Student: The site I am looking at has a tryptophan on a helix, with both greasy and charged neighbours. It belongs to a CdiI immunity protein domain-containing protein from Acidobacteriota, and the binder is an antibody Fv.

Target: MLKRRAAVKKRYGRFFDQVSEILFRNDPIGINFEDNTDEYEPEVETILPRLSECNSHEDVLLVVHEEFRKWFNGDAGPRTNYTRISQEIWDAWQRSELKSKTWQ

Starting binder: VH: QVQLLESGGGLVQPGGSLRLSCAASGFTFSSLNMSWVRQAPGKGLEWVSGIEPDGDTTYYADSVKGRFTISRDNSKNTLYLQMNSLRAEDTAVYYCARLATRGRNGEDSNYWGQGTLVTVSS VL: QSVLTQPPSASGTPGQRVTISCSGSSSDIYVDYVSWYQQLPGTAPKLLIYKNKARASGVPDRFSGSKSGTSASLAISGLQSEDEADYYCSAKDPDIRGDVFGGGTKLTVL

Co-folded model of the target and the binder:
């Protein structure tokens, strides 16, 4: 099950860290204690492989919220709590595709 | 004062059925995920089932899928577990629980009942 | 079989520090959103630690949690006789949308 995290980190490289920072800074479920910067890596692991399915910010919002619900069920809160996070991830994803030169 | 009170346990033969109830008070039951966790005598804890506030979204451990049904009545602040086709290995104390999964107030949302014993034996 | 592995027992003398480990069933399985529970004989479990290292309300600071990728640990410093209990870790499993528990560790205070 979790062997995938190392592979996802390798495949996405710096982008993994960018998304991890976005989630940690925005802290949608209130677990940022300042020094636990890797706390959202479980969600990054499951979100990143699904970004290739996304064609818009709204697609990213759905994916992000769905993955948080897999971890936290109803405690993930409403989808609207993830709007800013999803916009930031979408913007970073768009930049990464340009840098990756069609590598997918 | 938070309270979870389980009832409905007892002795039942293999293949039989029981319905467990859990009366909740002292917190906003209708807004929270709830779970059943069981513990066989002398053994460890095993998560059995979970249900979201809407009462429609339910989850089960593989060991109980198809045999157990979790439900809730938010107007009565009550959680239920319908157990059918019971087996000897279902013998355990069954706990009604709110398992902490969230943020800065996670511990304020971690509640356990005292459990109700289910014994499945010929 | 439990996905999470704990030693079946641990022991220490009053005043010592003891640690209890919790790891995935293999060395490359990560454990996520770890909680620790204390269960005194004949009682329901009580939350000690949630989200890897946050102490639940009323839990003394001699209880601490830590996590390193594929493993989590509960440390009890200044061991006391009332710490004699069973200890369980739990982690979240998003595939089943539920929690998984370790097999438990029986702590004896000598």
């Amino acid at each position: 099950m979790l062997k995938r995290r190392a592979a996802v980190k390798k495949r996405y490289g710096r982008f993994f860290d960018q998304v991890s920072e976005i989630l940690f800074r925005n802290d949608p479920i209130g677990i940022n204690f300042e020094d636990n910067t890797d706390e959202y890596e479980p969600e990054v692991e499951t979100i990143l492989p699904r970004l290739s399915e996304c064609n818009s910010h709204e697609d990213v919002l759905l994916v992000v919220h769905e993955e948080f619900r897999k971890w936290f069920n109803g405690d993930a809160g409403p989808r609207t709590n993830y709007t800013r996070i999803s916009q930031e991830i979408w913007d970073a994803w768009q930049r990464s595709e340009l840098k990756s030169k069609t590598w997918q | 004062q938070v309270q979870l009170l389980e009832s409905g346990g007892g002795l039942v033969q293999p293949g039989g059925s029981l319905r467990l109830s859990c009366a909740a008070s002292g917190f906003t039951f209708s807004s929270l995920n709830m779970s059943w966790v069981r513990q066989a005598p002398g053994k460890g804890l095993e998560w059995v089932s979970g249900i979201e506030p809407d009462g429609d979204t339910t989850y089960y451990a593989d060991s109980v899928k198809g045999r157990f049904t979790i439900s809730r009545d938010n107007s009565k602040n009550t959680l239920y577990l319908q157990m059918n086709s019971l087996r000897a290995e279902d013998t355990a104390v069954y706990y009604c629980a709110r398992l902490a999964t969230r943020g800065r107030n996670g511990e304020d949302s971690n509640y356990w009942g005292q459990g109700t014993l289910v014994t499945v034996s010929s | 079989q439990s996905v999470l592995t704990q030693p079946p027992s641990a022991s220490g003398t009053p005043g010592q520090r003891v640690t209890i480990s919790c790891s995935g069933s293999s060395s490359d399985i990560y454990v996520d959103y770890v909680s620790w529970y204390q269960q005194l004989p004949g009682t329901a479990p009580k939350l000690l630690i949630y989200k890897n290292k946050a102490r639940a309300s009323g839990v003394p600071d001699r209880f601490s949690g830590s996590k390193s990728g594929t493993s989590a640990s509960l440390a009890i410093s200044g061991l006391q006789s009332e710490d004699e209990a069973d200890y369980y870790c739990s982690a979240k499993d998003p595939d089943i949308r539920g929690d998984v528990f370790g097999g438990g560790t029986k702590l004896t205070v000598l």

Tutor: That is target W71. Every structure and outcome here is computed, not measured in a laboratory. Numbering runs sequentially along each chain, without an antibody scheme. Binder residues are marked heavy or light; all others are the target's.

Student: What does heavy Y59Q + heavy R104L + light Y33I do? Heavy Y59 hydrogen-bonds to N73, and heavy R104 forms a salt bridge with D27. Light Y33 lies against I31, P42, W71 and F72 and hydrogen-bonds to E43 and the E39 backbone.

Tutor: This step is far inferior to the start by the score, and no reliable pose emerges. Isoleucine lacks the tyrosine's ring and hydroxyl, a plausible cost, but any of the mutations could contribute.

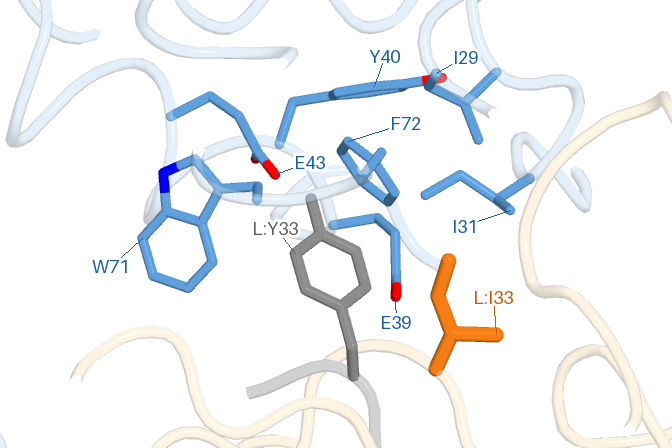
Light Y33I near target E43, W71 and F72, with the old side chain gray, the new one orange and target residues blue. In every panel, a dashed line is a polar contact in that particular model; some don't hold up in repeat predictions, and the text doesn't count them.

Student: And heavy R104K alone, in CDR-H3? Besides pairing with D27, the arginine bonds backbone to backbone with G30.

Tutor: It comes out about level, so the start remains the running best. Lysine only grazes N26 through G30, which suggests the salt bridge is dispensable.

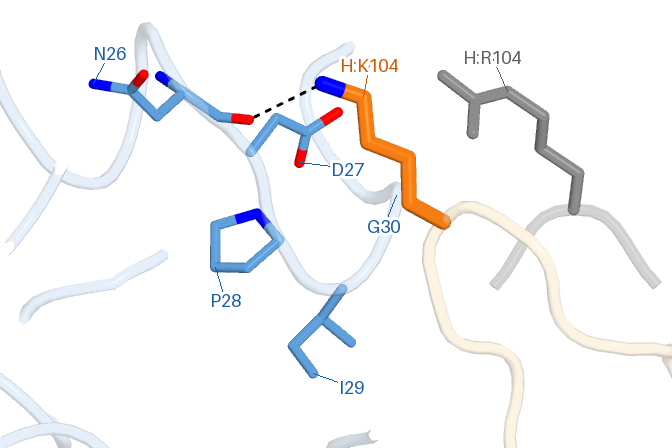
Heavy R104K beside target N26 through G30, with the old binder overlaid on the new pose.

Student: Heavy E52, in CDR-H2, pairs with R69 and rests against N73. What about heavy E52T?

Tutor: Far inferior by the score, with no dependable placement of the binder. Threonine may be too short to reach R69.

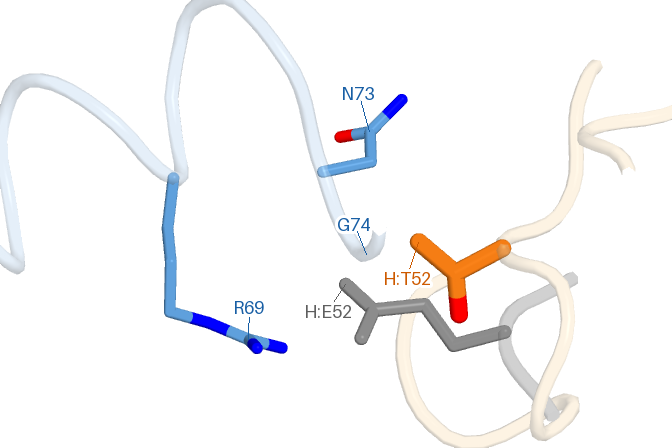
Heavy E52T near target R69, N73 and G74.

Student: How does light Y30F + light R97K fare? The tyrosine touches L2 and R5. The arginine lies against K70, near positive R69, and its backbone bonds to N73.

Tutor: By the score it is far inferior. The pose is uncertain, so contacts cannot tell us which of these conservative mutations does the harm.

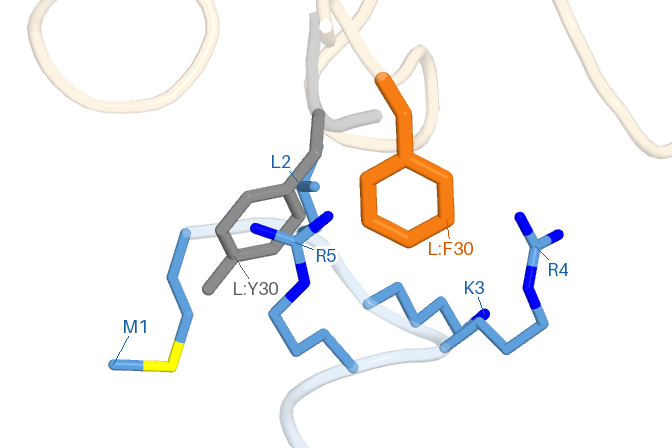
Light Y30F beside target M1 through R5.

Student: What of light P94W + light R97D, in CDR-L3? The proline touches M1, K70 and W71, and the arginine K70 and N73.

Tutor: This step too is far inferior by the score and gives no trustworthy pose. Tryptophan might crowd the site, or aspartate might lack the reach to lie along K70.

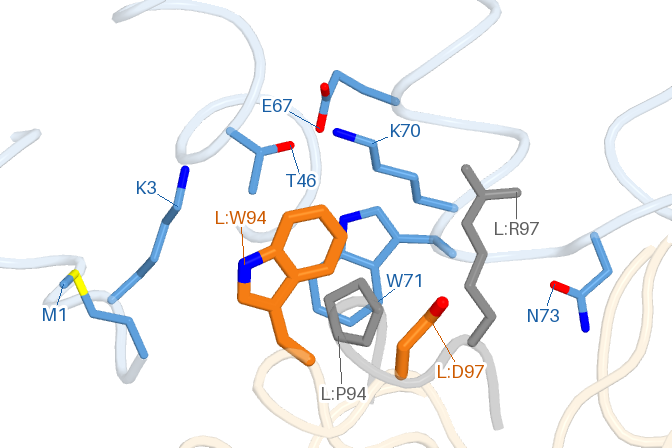
Light P94W + light R97D near target K70, W71 and N73.

Student: Consider heavy N33S + heavy R102A + light D95G. Heavy N33 bonds to the F72 backbone, heavy R102 leans on D75, and light D95 just brushes M1.

Tutor: The score is essentially unchanged, and none is kept. Serine skims D75, alanine skims G30 and I31, and glycine makes no lasting contact. The old contacts may be worth little, or the effects may cancel.

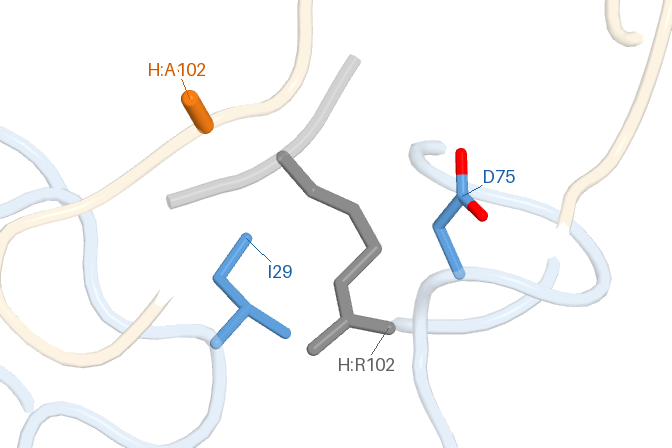
Heavy R102A near target I29 and D75.

Student: And heavy R102A + heavy G103T? The arginine touches D75, while the glycine hardly reaches I29, G30 and I31.

Tutor: Superior by the score, this becomes the running best. Alanine settles against I31, threonine makes only glancing contacts, and heavy R104 gains hydrogen bonds to the P28 and I29 backbones. CDR-H3 probably fits that target loop better, though neither mutation is isolated.

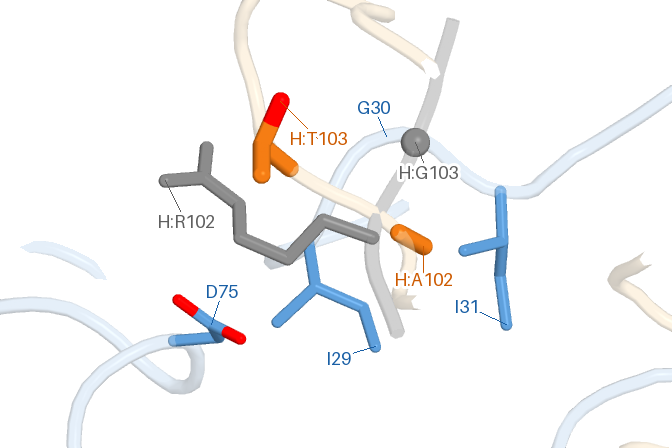
Heavy R102A + heavy G103T beside target I29, G30, I31 and D75.

Student: What happens with heavy T101K + light Y33L? The threonine hydrogen-bonds to D75, and the tyrosine spans I31, P42, W71 and F72 while bonding to E39 and E43.

Tutor: Against the running best, it is far inferior by the score. Leucine retains only F72, and lysine scarcely meets D75. Losing the tyrosine's combination of packing and polar bonds is a likely cause, perhaps along with the lost D75 bond.

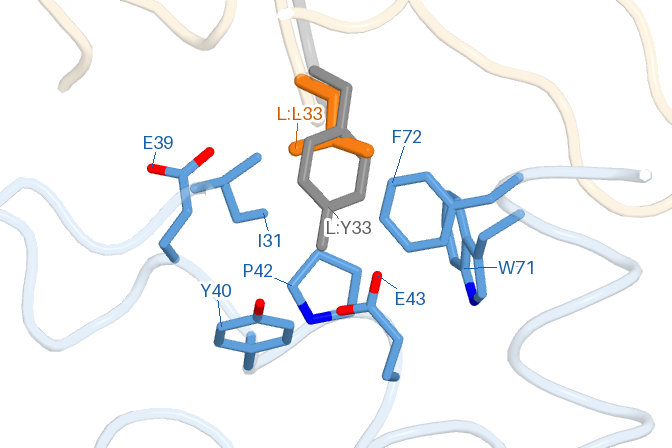
Light Y33L among target I31, P42, E43, W71 and F72.

Student: How about heavy R98W + heavy R104K + light Y33P? Heavy R98 forms a salt bridge with D75, heavy R104 bonds to P28 and I29, and light Y33 occupies that same patch.

Tutor: The result is far inferior by the score, without a credible pose. Heavy R104K was neutral earlier, so suspicion falls on removing the partner of D75 or the tyrosine.

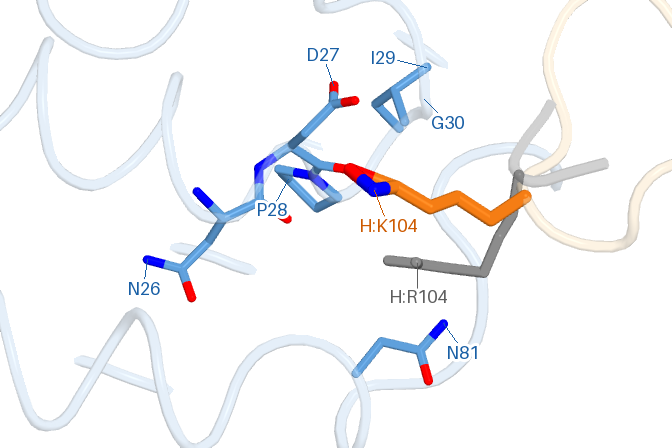
Heavy R104K near target D27, P28, I29 and G30.

Student: Heavy N33, in CDR-H1, now bonds to D75 and the F72 and G74 backbones. What does heavy N33D do?

Tutor: It is superior by the score and is carried forward. Aspartate keeps the G74 bond but sits near the like charge of D75, while light D28 picks up contact with K3. The local contacts do not explain the gain.

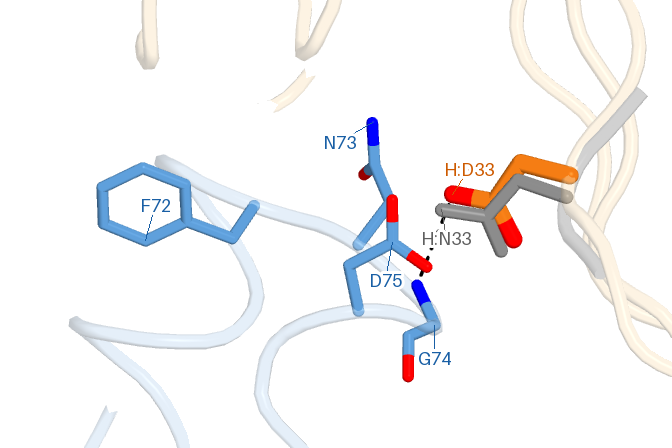
Heavy N33D beside target F72 through D75.

Student: And heavy E52Q + light Y30R? The glutamate pairs with R69 and touches N73 and G74; the tyrosine, in CDR-L1, rests on R5.

Tutor: That step is superior by the score, giving a new running best. Glutamine hydrogen-bonds to R69, so given the threonine result, reach may matter more than charge there. Arginine forms a salt bridge with E45 and lies against L2, R4 and W71, despite the positive R4 and R5 nearby. The backbones of light S27 and light D28 gain bonds to K3 and R4. This network may account for the gain, but the mutations share the credit.

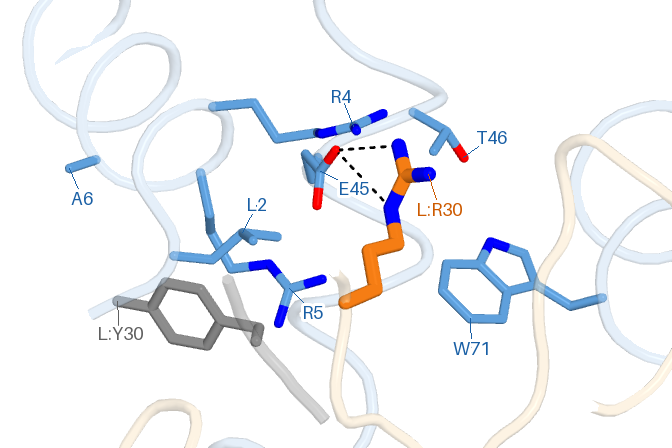
Light Y30R among target L2, R4, R5, E45 and W71.

Student: What about heavy P53G + heavy T57N + light K51I? The proline grazes G74, the threonine has no stable contact, and the lysine, in CDR-L2, lies on I31 and F33.

Tutor: By the score it is superior, and all three are kept. Isoleucine covers I31, F33 and now E39, and light N52 gains a hydrogen bond to E39. Glycine has no persistent contact, and asparagine just brushes R69. A hydrophobic side chain plausibly suits I31 and F33 better than a charged one, though the heavy mutations may contribute.

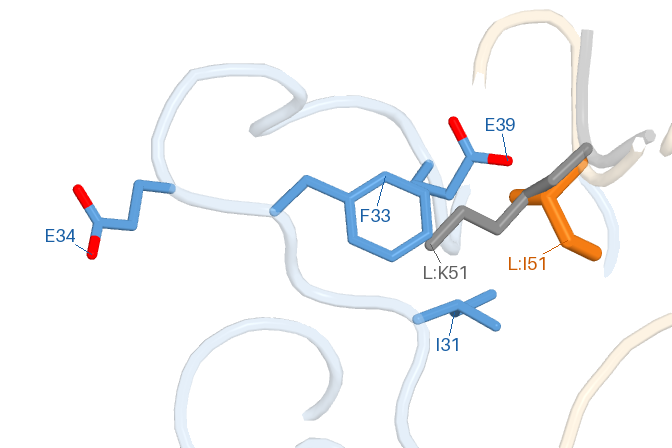
Light K51I near target I31, F33 and E39.

Student: From there, what does light I51F + light P94S do? The isoleucine touches I31, F33 and E39, and the proline K70 and W71.

Tutor: It proves far inferior by the score. Serine keeps the proline's partners, but phenylalanine trades F33 and E39 for F72, and the CDR-L1 bonds to K3 and R4 disappear. The larger ring may shift the light chain, or losing proline may loosen CDR-L3.

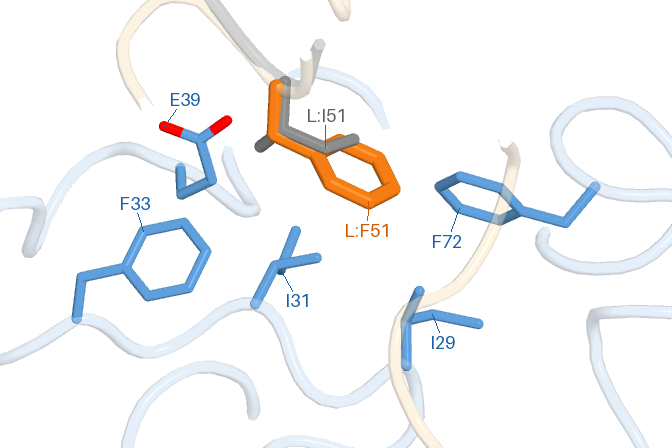
Light I51F among target I31, F33, E39 and F72.

Student: Take heavy A102L + heavy G106Y + light D32L. The heavy residues only skim the loop around G30. Light D32 forms a salt bridge with R5 and touches P42 and W71.

Tutor: This combination is far inferior by the score. Light L32 keeps the packing but cannot pair with R5, and the K3 and R4 bonds vanish again. The bulkier heavy residues add no firm contact. The aspartate may help hold the target's N-terminal segment.

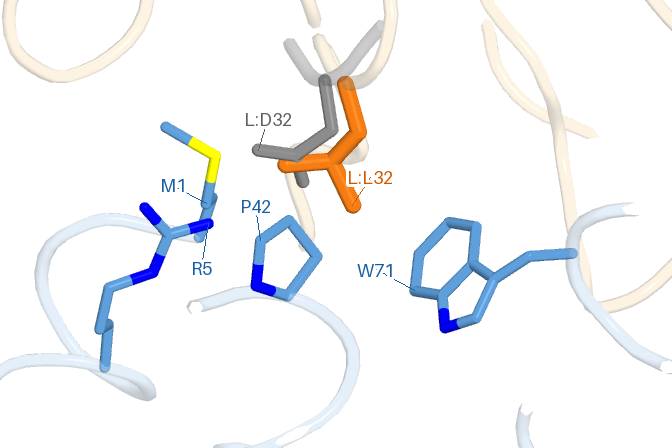
Light D32L near target R5, P42 and W71.

Student: And light R30W + light D32F + light R97Q? Light R30 pairs with E45, light D32 with R5, and light R97 contacts R69, K70 and N73.

Tutor: Inferior by the score, so the running best stands. Glutamine preserves the hydrogen bonds of light R97. Tryptophan touches K3, and phenylalanine L2, P42 and W71, but both salt bridges go, as do the K3 and R4 bonds. Aromatic packing seems a poor substitute for those charge pairs.

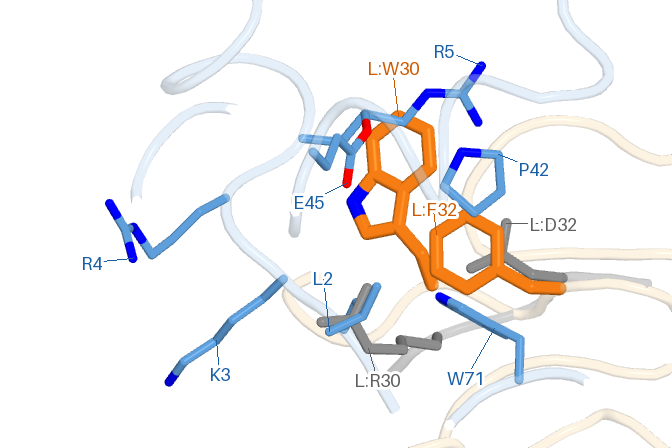
Light R30W + light D32F near target K3, R5, P42, E45 and W71.

Student: Which design is best overall?

Tutor: The one carrying heavy N33D + E52Q + P53G + T57N + R102A + G103T and light Y30R + K51I. It is far superior to the start by the score, and its interface is predicted with confidence.

Its sequence: VH: QVQLLESGGGLVQPGGSLRLSCAASGFTFSSLDMSWVRQAPGKGLEWVSGIQGDGDNTYYADSVKGRFTISRDNSKNTLYLQMNSLRAEDTAVYYCARLATATRNGEDSNYWGQGTLVTVSS VL: QSVLTQPPSASGTPGQRVTISCSGSSSDIRVDYVSWYQQLPGTAPKLLIYINKARASGVPDRFSGSKSGTSASLAISGLQSEDEADYYCSAKDPDIRGDVFGGGTKLTVL

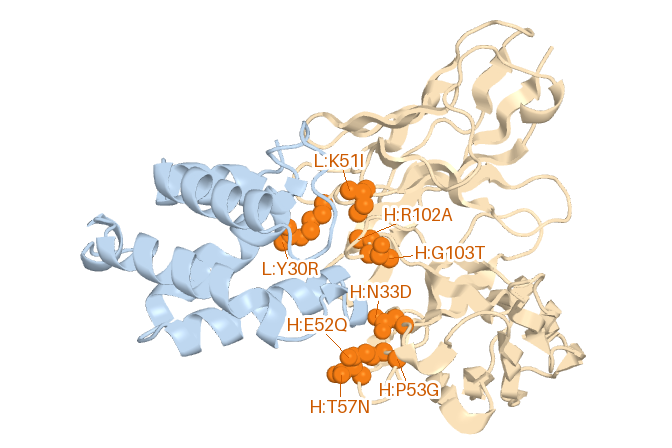
The whole final complex, with the target pale blue, the binder pale orange and side chains that differ from the start as orange spheres.

Student: So what does this target want from a binder?

Tutor: The predictions favor covering the greasy patch of I31, F33, P42, W71 and F72 with tyrosine at light 33, which also bonds to E39 and E43, and a compact hydrophobic residue at light 51. Around it they favor complementary charges: light R30 for E45, light D32 for R5 and heavy R98 for D75. They also favor a long polar side chain at heavy 52 to reach R69, aspartate at heavy 33, and alanine with threonine at heavy 102 and 103. Light P94 and light R97 stay in place against K70.

Most mutations come in groups, so single assignments are tentative. Still, the predictions argue against shortening heavy 52, putting bulky rings at light 51 or 94, swapping the CDR-L1 charges for hydrophobic residues, and giving up the tyrosine at light 33.